The target is a bacterial DUF2290 domain-containing protein.

Target sequence: MVSPLKIRQQLETLTADLIGLSLCDKQNFPSIKRFPNQITEVGLANVSDLSLVLKNISYDKIYAELEKSHAYNLKMIDGALIQLMYRYKDDSIETHRLAFFPSPTLEEFQNNPEIYLEDEIYADVSNKNVVPFPIRFDFDCRVDIAVPIEHPRSHLTLGQYKNCRIPVNSALTPHDFLCFLLRNFYNTAFQKYFNEITQFDDCFEDSLFGEEQIVSRIIIGKVV

Starting minibinder: SREATVQEVYDKVAKRKDISPEDGVAIAEEIVQKALNALNAKAKTKKDKEKVRLEMVKLSRDVVKLLQKKHPNAYVLFQLDENTVTIGFQYKD

All structures and outcomes here are computed predictions, and none has been confirmed by experiment.

## Loop position 84

The binder mutation p.Thr84Ser is predicted to bind much more tightly than the starting sequence. It removes a methyl group from a loop residue that has no lasting contact with the target before or after.

The differences appear elsewhere. Binder Arg61 trades a hydrogen bond to the backbone of target Gly20 for one to Ser22 and settles against Ile19. Binder Tyr75 gains a hydrogen bond to target Glu12, while Lys65 loses its salt bridge to target Glu196. The loop may influence how the binder seats, but direct contacts do not explain the gain. This mutant becomes the working design, the best so far and the basis for further mutations.

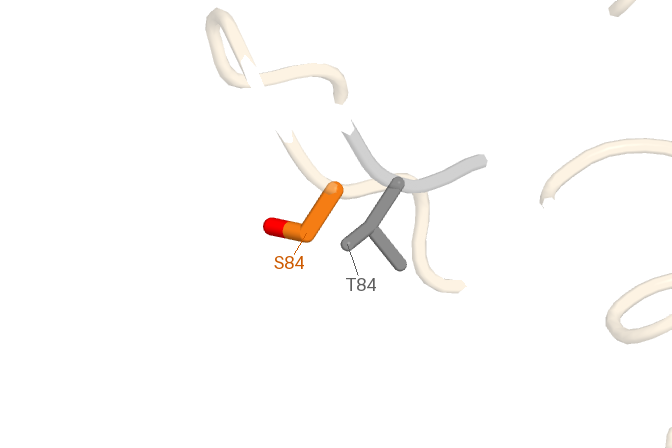
Close-up of p.Thr84Ser, with the old side chain gray and the new one orange; target residues, blue in close-ups, are too distant to appear here. In every panel, a dashed line is a polar contact in that particular model; a bond that most other predictions lack is treated as absent in the text.

## Second strand, positions 89 and 90

Together, p.Phe89Thr and p.Gln90Val score far below the working design, and neither is kept. Binder Phe89 only grazes target Phe29, and threonine loses even that, while Val90 rests on Phe29 as the glutamine did. Farther off, binder Val57 loses contact with target Asp25 and Arg61 with Ile19. So little changes at the mutated sites that lost support within the binder is a plausible cause, though the two effects cannot be separated.

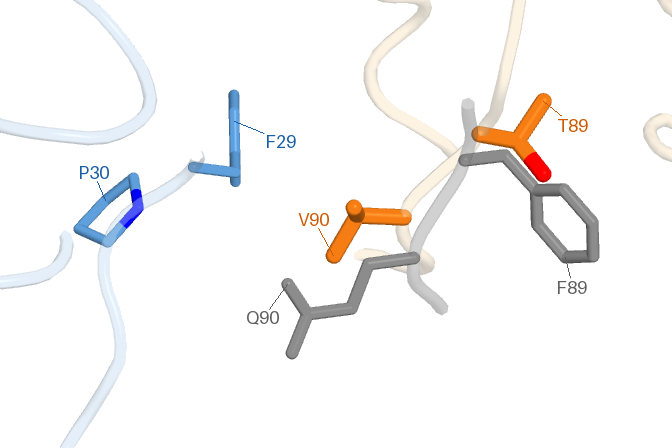
The p.Phe89Thr and p.Gln90Val mutations beside target Phe29 and Pro30.

## Positions 61 and 80

Predicted affinity is much lower with p.Arg61Asn and p.Leu80Tyr, and the pair is dropped. The mutant cannot be placed reliably on the target, so its contacts are unknown. In the working design, Arg61 reaches from the third helix to lie on target Ile19 and Gly20 and hydrogen-bond to Ser22. Leu80, in the first strand, rests on target Asp25 and makes backbone hydrogen bonds with Asp25 and Lys26. Asparagine may be too short, or tyrosine too bulky, or both.

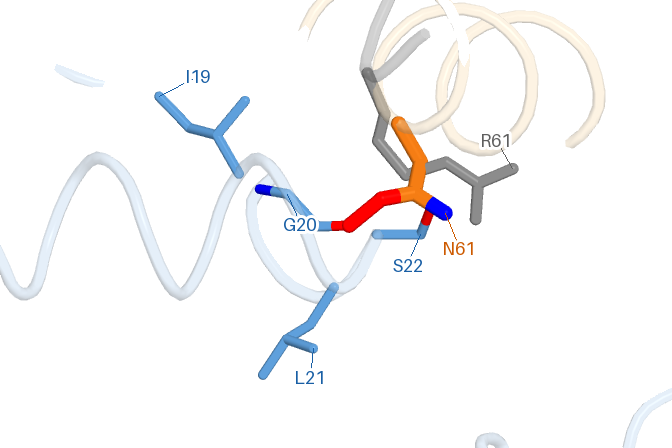
The p.Arg61Asn mutation near target Ile19, Gly20, Leu21 and Ser22.

## Third helix, position 54

The p.Leu54Ile mutant underperforms heavily in silico and is discarded. Binder Leu54 sits in a hydrophobic patch made of target Ile77, Ile115, Tyr116 and Tyr122. Isoleucine, the same size but branched nearer the backbone, keeps these neighbors except Ile115, and the distant hydrogen bond between binder Tyr75 and target Glu12 also disappears. A poorer fit in this particular pose may contribute, although the contact changes are modest for so large a drop.

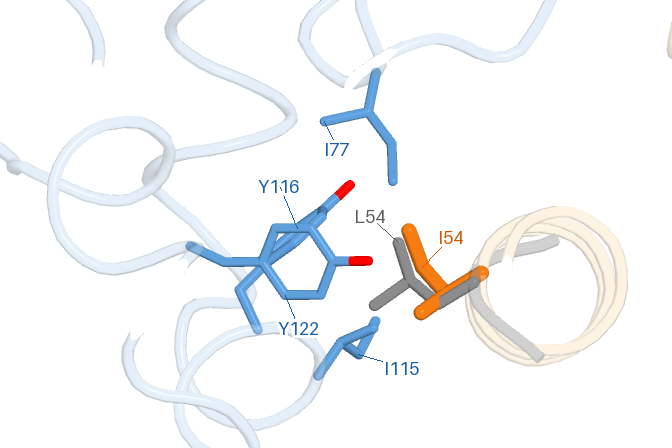
The p.Leu54Ile mutation among target Ile77, Ile115, Tyr116 and Tyr122.

## Second strand, position 89

On its own, p.Phe89Val is predicted to bind far more weakly, so phenylalanine stays. Both side chains merely brush target Phe29, but in the mutant, binder Phe78 no longer rests on target Ile19. Since both mutants with a small, branched residue at 89 fare badly, the ring probably works indirectly, perhaps by bracing the neighboring strand that faces the target.

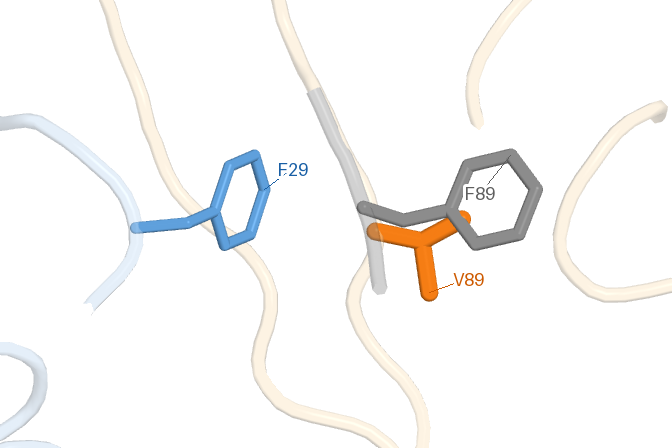
The p.Phe89Val mutation next to target Phe29.

## Positions 68 and 79

Combining p.Gln68Met with p.Gln79Phe gives a mutant that outperforms the working design in silico and replaces it. In the third helix, Gln68 has no stable partner, whereas methionine reaches target Ala16. In the first strand, Gln79 touches target Lys26 and hydrogen-bonds to Asn28 and the Gln27 backbone. Phenylalanine gives up those bonds and lies against target Lys26, Asn28, His70 and Tyr72.

The hydrogen bond from binder Tyr75 to target Glu12 is also lost. Added nonpolar burial seems to outweigh the polar losses, but neither mutation can be credited alone.

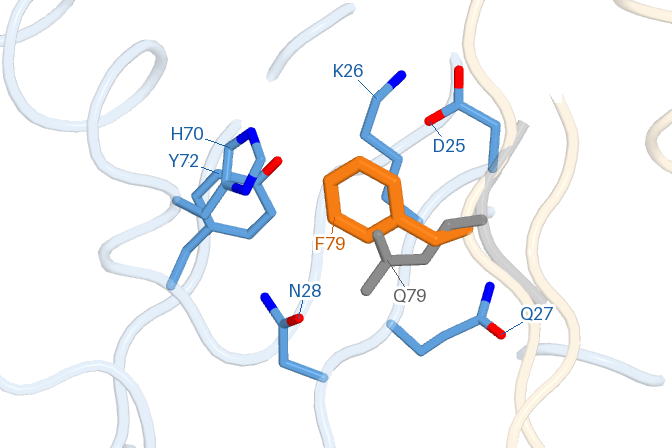
The p.Gln79Phe mutation with target Lys26, Asn28, His70, Tyr72 and their neighbors.

## First strand, position 79

With p.Phe79Trp, predicted affinity is essentially unchanged, and the working design keeps phenylalanine. The larger ring meets the same target residues, Lys26, Asn28, His70 and Tyr72. Elsewhere, binder Lys47 loses touch with target Asn112 and Tyr75 with Phe29. The site appears to have room for either aromatic residue, while offering the extra bulk no new partner.

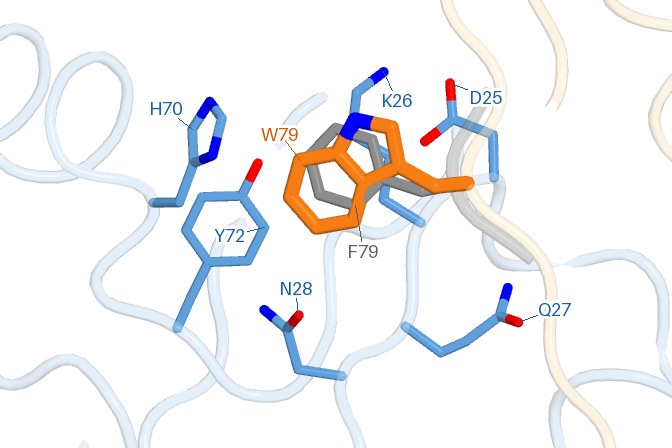
The p.Phe79Trp mutation against target Lys26, Asn28, His70 and Tyr72.

## First strand, position 75

The p.Tyr75Leu mutant is predicted to bind more tightly and becomes the working design. Tyrosine lies against target Glu12 and Phe29, and leucine keeps both while adding Pro30. Binder Gln90 now hydrogen-bonds to the backbone of target Pro30, and the backbone of binder Tyr91 to target Arg8. With the tyrosine's hydrogen bond to Glu12 already gone, there may be little to lose, and a compact hydrophobic side chain may let the second strand approach more closely.

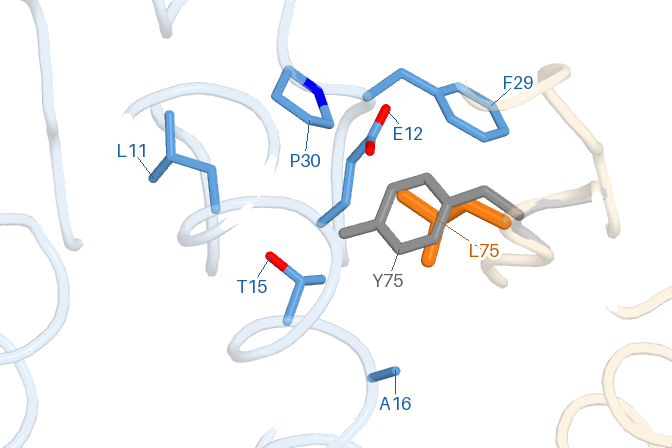
The p.Tyr75Leu mutation near target Glu12, Phe29 and Pro30.

## Positions 50 and 77

A mutant carrying p.Glu50Leu and p.Leu77Gln scores below the working design and is set aside. Binder Glu50, in the third helix, touches target Ile115 and Tyr116 and accepts a hydrogen bond from the tyrosine. Leucine cannot make that bond and lies on Asn112 and Ile115 instead.

In the first strand, binder Leu77 covers target Gln27, Asn28 and Phe29, and glutamine lets go of Asn28. Binder Phe79 picks up target Gln27 and Asn28, but Met68, Leu75 and Phe78 each lose some packing. Either the missing hydrogen bond or the more polar strand could be responsible.

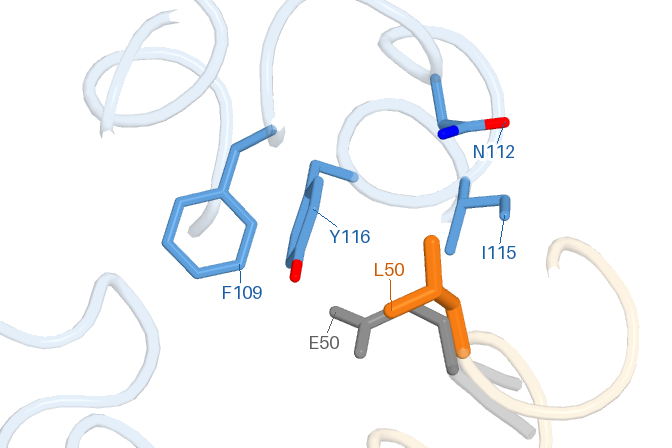
The p.Glu50Leu mutation with target Phe109, Asn112, Ile115 and Tyr116.

## Arginine at position 58

The p.Lys58Arg mutant scores level with the working design and is not adopted. Lys58, in the binder's third helix, forms a salt bridge with target Asp119. Arginine retains the positive charge but loses the bridge, making only glancing contact with target Ser22 and Tyr122. That particular ion pair therefore seems dispensable, at least when the side chain remains basic.

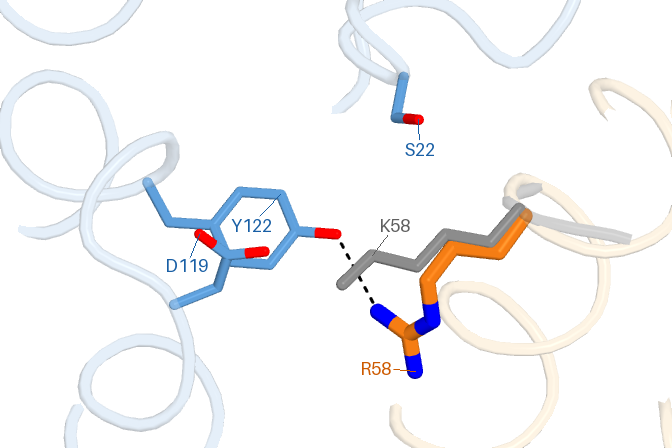
The p.Lys58Arg mutation near target Ser22, Asp119 and Tyr122.

## Glutamate at position 58

Predicted affinity is far lower for p.Lys58Glu, which yields no dependable model of the complex and is rejected. The mutation puts a negative charge where the binder's lysine pairs with target Asp119. Because arginine loses the salt bridge at no evident cost, repulsion between carboxylates is a likelier explanation than the missing bridge alone.

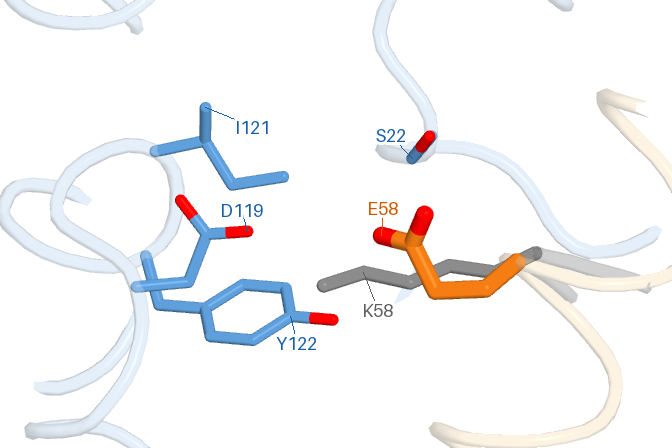
The p.Lys58Glu mutant laid onto the working design's pose, with target Ser22, Asp119, Ile121 and Tyr122.

## Third helix, position 46

The mutation p.Lys46Arg makes no appreciable difference in silico, and lysine remains. In the working design, Lys46 hardly reaches target Glu108, whereas arginine forms a salt bridge with it. Binder Arg53, Leu54 and Lys58 also gain contacts, with target Tyr116, Ile115 and Tyr122 respectively, while Phe79 loses Tyr72. An ion pair at the rim of an interface competes with water, which may be why this one brings no net benefit.

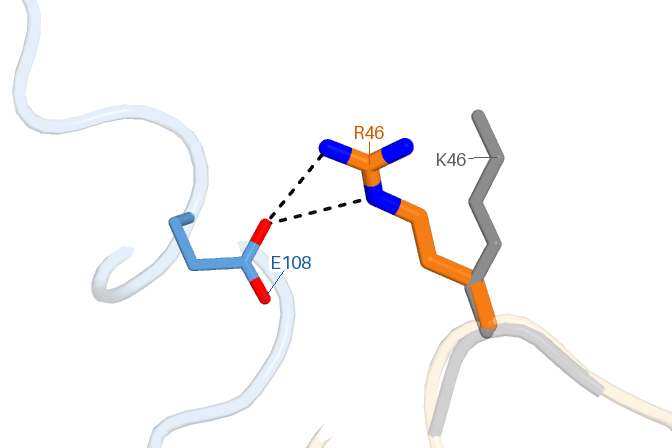
The p.Lys46Arg mutation beside target Glu108.

## Serine at position 53

The p.Arg53Ser mutant scores far below the working design, with no trustworthy placement on the target, and is not kept. Arg53 does several jobs from the binder's third helix: it forms a salt bridge with target Asp25, hydrogen-bonds to the backbone of target Ile77 and lies against that residue. Serine is uncharged and presumably much too short to take over any of them.

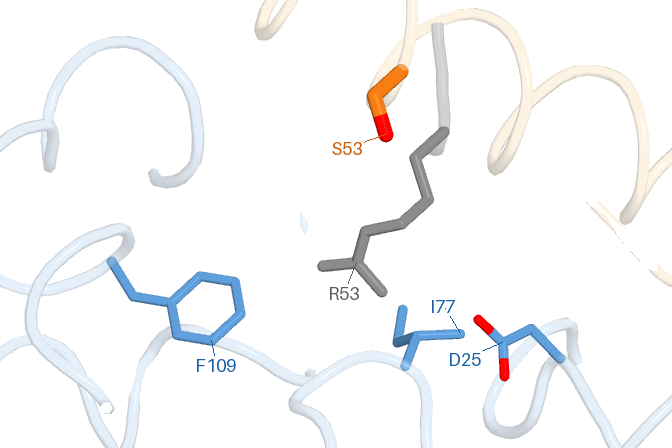
The p.Arg53Ser mutation with target Asp25, Ile77 and Phe109.

## Valine at position 53

For p.Arg53Val, predicted affinity is much lower, and arginine is retained. This mutant also lacks a reliable pose. Valine offers a hydrophobic surface that might suit target Ile77, but its side chain can neither pair with Asp25 nor donate a hydrogen bond. The result suggests that a short nonpolar residue replaces arginine's reach and charge no better than a short polar one.

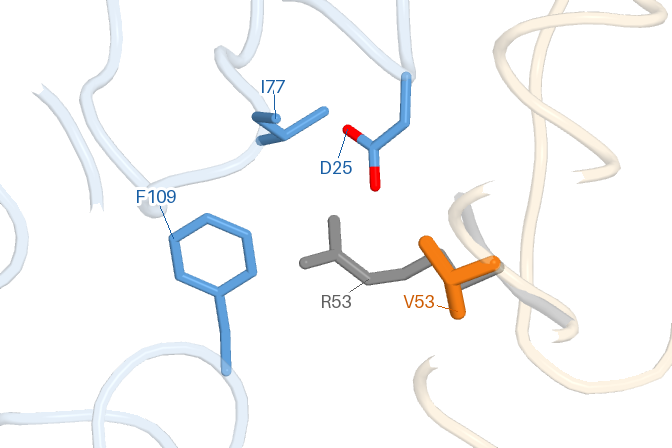
The p.Arg53Val mutant laid onto the working design's pose, near target Asp25, Ile77 and Phe109.

## First strand, positions 75 and 77

Introducing p.Leu75Phe and p.Leu77Ile leaves predicted affinity about where it was, so both leucines stay. Phe75 keeps target Glu12, Phe29 and Pro30 and extends to Thr15, while isoleucine at binder position 77 covers target Gln27, Asn28 and Phe29 just as leucine does. Against that, binder Met68 loses target Ala16, and Gln90 loses its hydrogen bond to Pro30. This face seems to tolerate some reshaping while it stays hydrophobic, though the mutations could also offset each other.

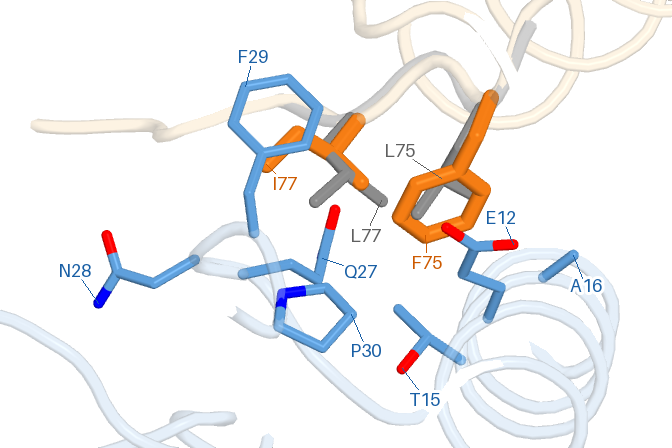
The p.Leu75Phe and p.Leu77Ile mutations with target Glu12, Thr15, Gln27, Asn28, Phe29 and Pro30.

## Position 54 in the current background

Made in the present working design, p.Leu54Ile performs about as well as leucine in silico and is not carried forward. Binder Leu54 now touches only target Tyr116 and Tyr122. Isoleucine keeps both and adds target Ile77, and binder Lys58 comes to rest on Tyr122.

The same mutation was very costly earlier, when it broke a contact with target Ile115 that leucine here already lacks. That difference, or the mutations adopted since, may explain the tolerance. A mutation's effect evidently can depend on the sequence around it.

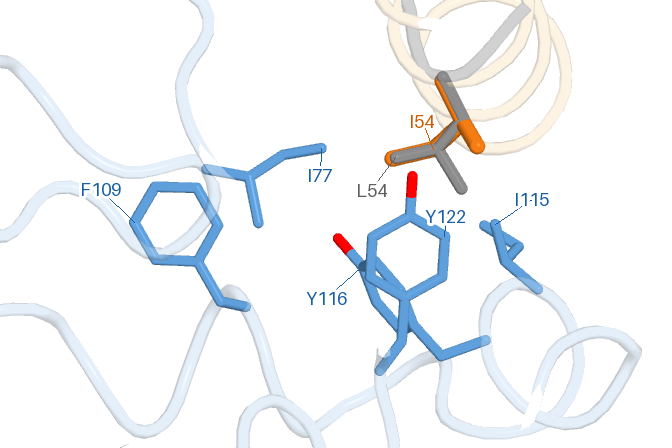
The p.Leu54Ile mutation with target Ile77, Phe109, Ile115, Tyr116 and Tyr122.

## First strand, position 78

The p.Phe78Leu mutant is predicted to bind much more weakly and is discarded. Binder Phe78 hydrogen-bonds through its backbone to target Gln27 and lays its ring against Ile19, Asp25 and Gln27. Leucine preserves the backbone bonding but none of that packing. Binder Arg61 also loses target Ile19, Phe79 loses Tyr72 and Gln90 its bond to Pro30, despite added contacts at Leu54 and Lys58. Strand pairing alone appears insufficient, and the ring probably fills a space that leucine cannot.

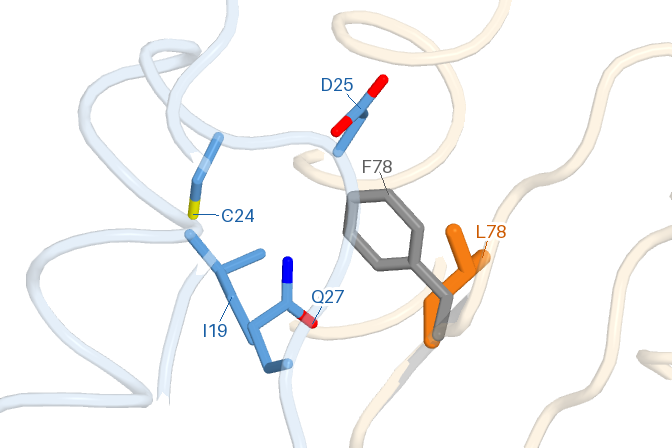
The p.Phe78Leu mutation among target Ile19, Cys24, Asp25 and Gln27.

## Positions 53 and 75

The pair p.Arg53Gln and p.Leu75Met underperforms by a wide margin in silico and is not retained. Gln53 makes no sustained contact, forfeiting arginine's hold on target Asp25 and Ile77. Met75 keeps target Glu12 but leaves Phe29 and Pro30. Near position 53, binder Lys47 no longer lies against target Glu114, and Glu50 loses its packing on Ile115 and its hydrogen bond to Tyr116. The serine and valine mutants point to loss of the arginine as a likely cause, but methionine may share the blame.

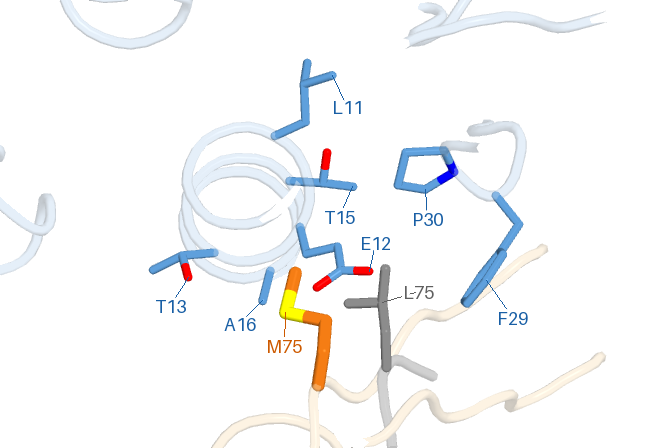
The p.Leu75Met mutation near target Glu12, Phe29 and Pro30.

## What the predictions favor

The best design overall carries p.Gln68Met, p.Tyr75Leu, p.Gln79Phe and p.Thr84Ser. It is predicted to bind far more tightly than the starting minibinder, and its interface is modelled with confidence.

Final sequence: SREATVQEVYDKVAKRKDISPEDGVAIAEEIVQKALNALNAKAKTKKDKEKVRLEMVKLSRDVVKLLMKKHPNALVLFFLDENSVTIGFQYKD

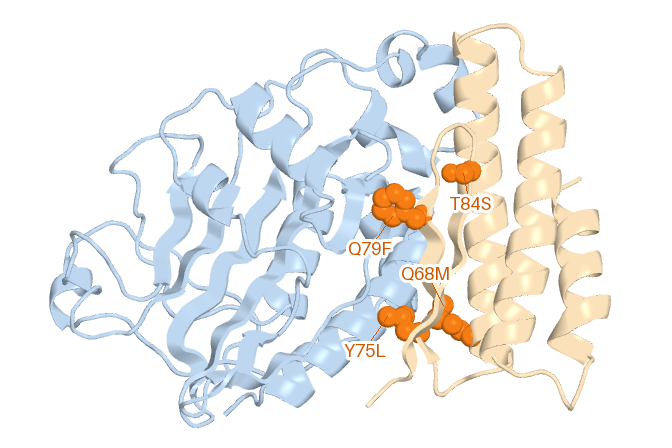
The whole final complex, with the target pale blue, the binder pale orange and the side chains that differ from the start as orange spheres.

The predictions favor a binder strand that pairs with the target's Asp25 to Gln27 segment through the backbone of positions 78 and 80 and presents hydrophobic side chains. They prefer phenylalanine at 78 against target Ile19, an aromatic ring at 79 toward His70 and Tyr72, and leucine over tyrosine at 75 by Phe29 and Pro30. Leucine or isoleucine suits 77. Off the main contact surface, they favor Ser84 and Phe89, apparently for indirect reasons.

Along the binder's third helix, they favor Arg53 for target Asp25 and Ile77, a basic residue at 58 near Asp119, and leucine as the safer choice at 54 against Tyr116 and Tyr122. Glu50, Arg61 and Met68 are worth keeping, though each was tested only alongside another mutation.

The changes to avoid are a short or neutral residue at 53, an acid at 58, and smaller side chains in place of the rings at 78 and 89. A larger ring at 79 or an added salt bridge at 46 brings no predicted gain.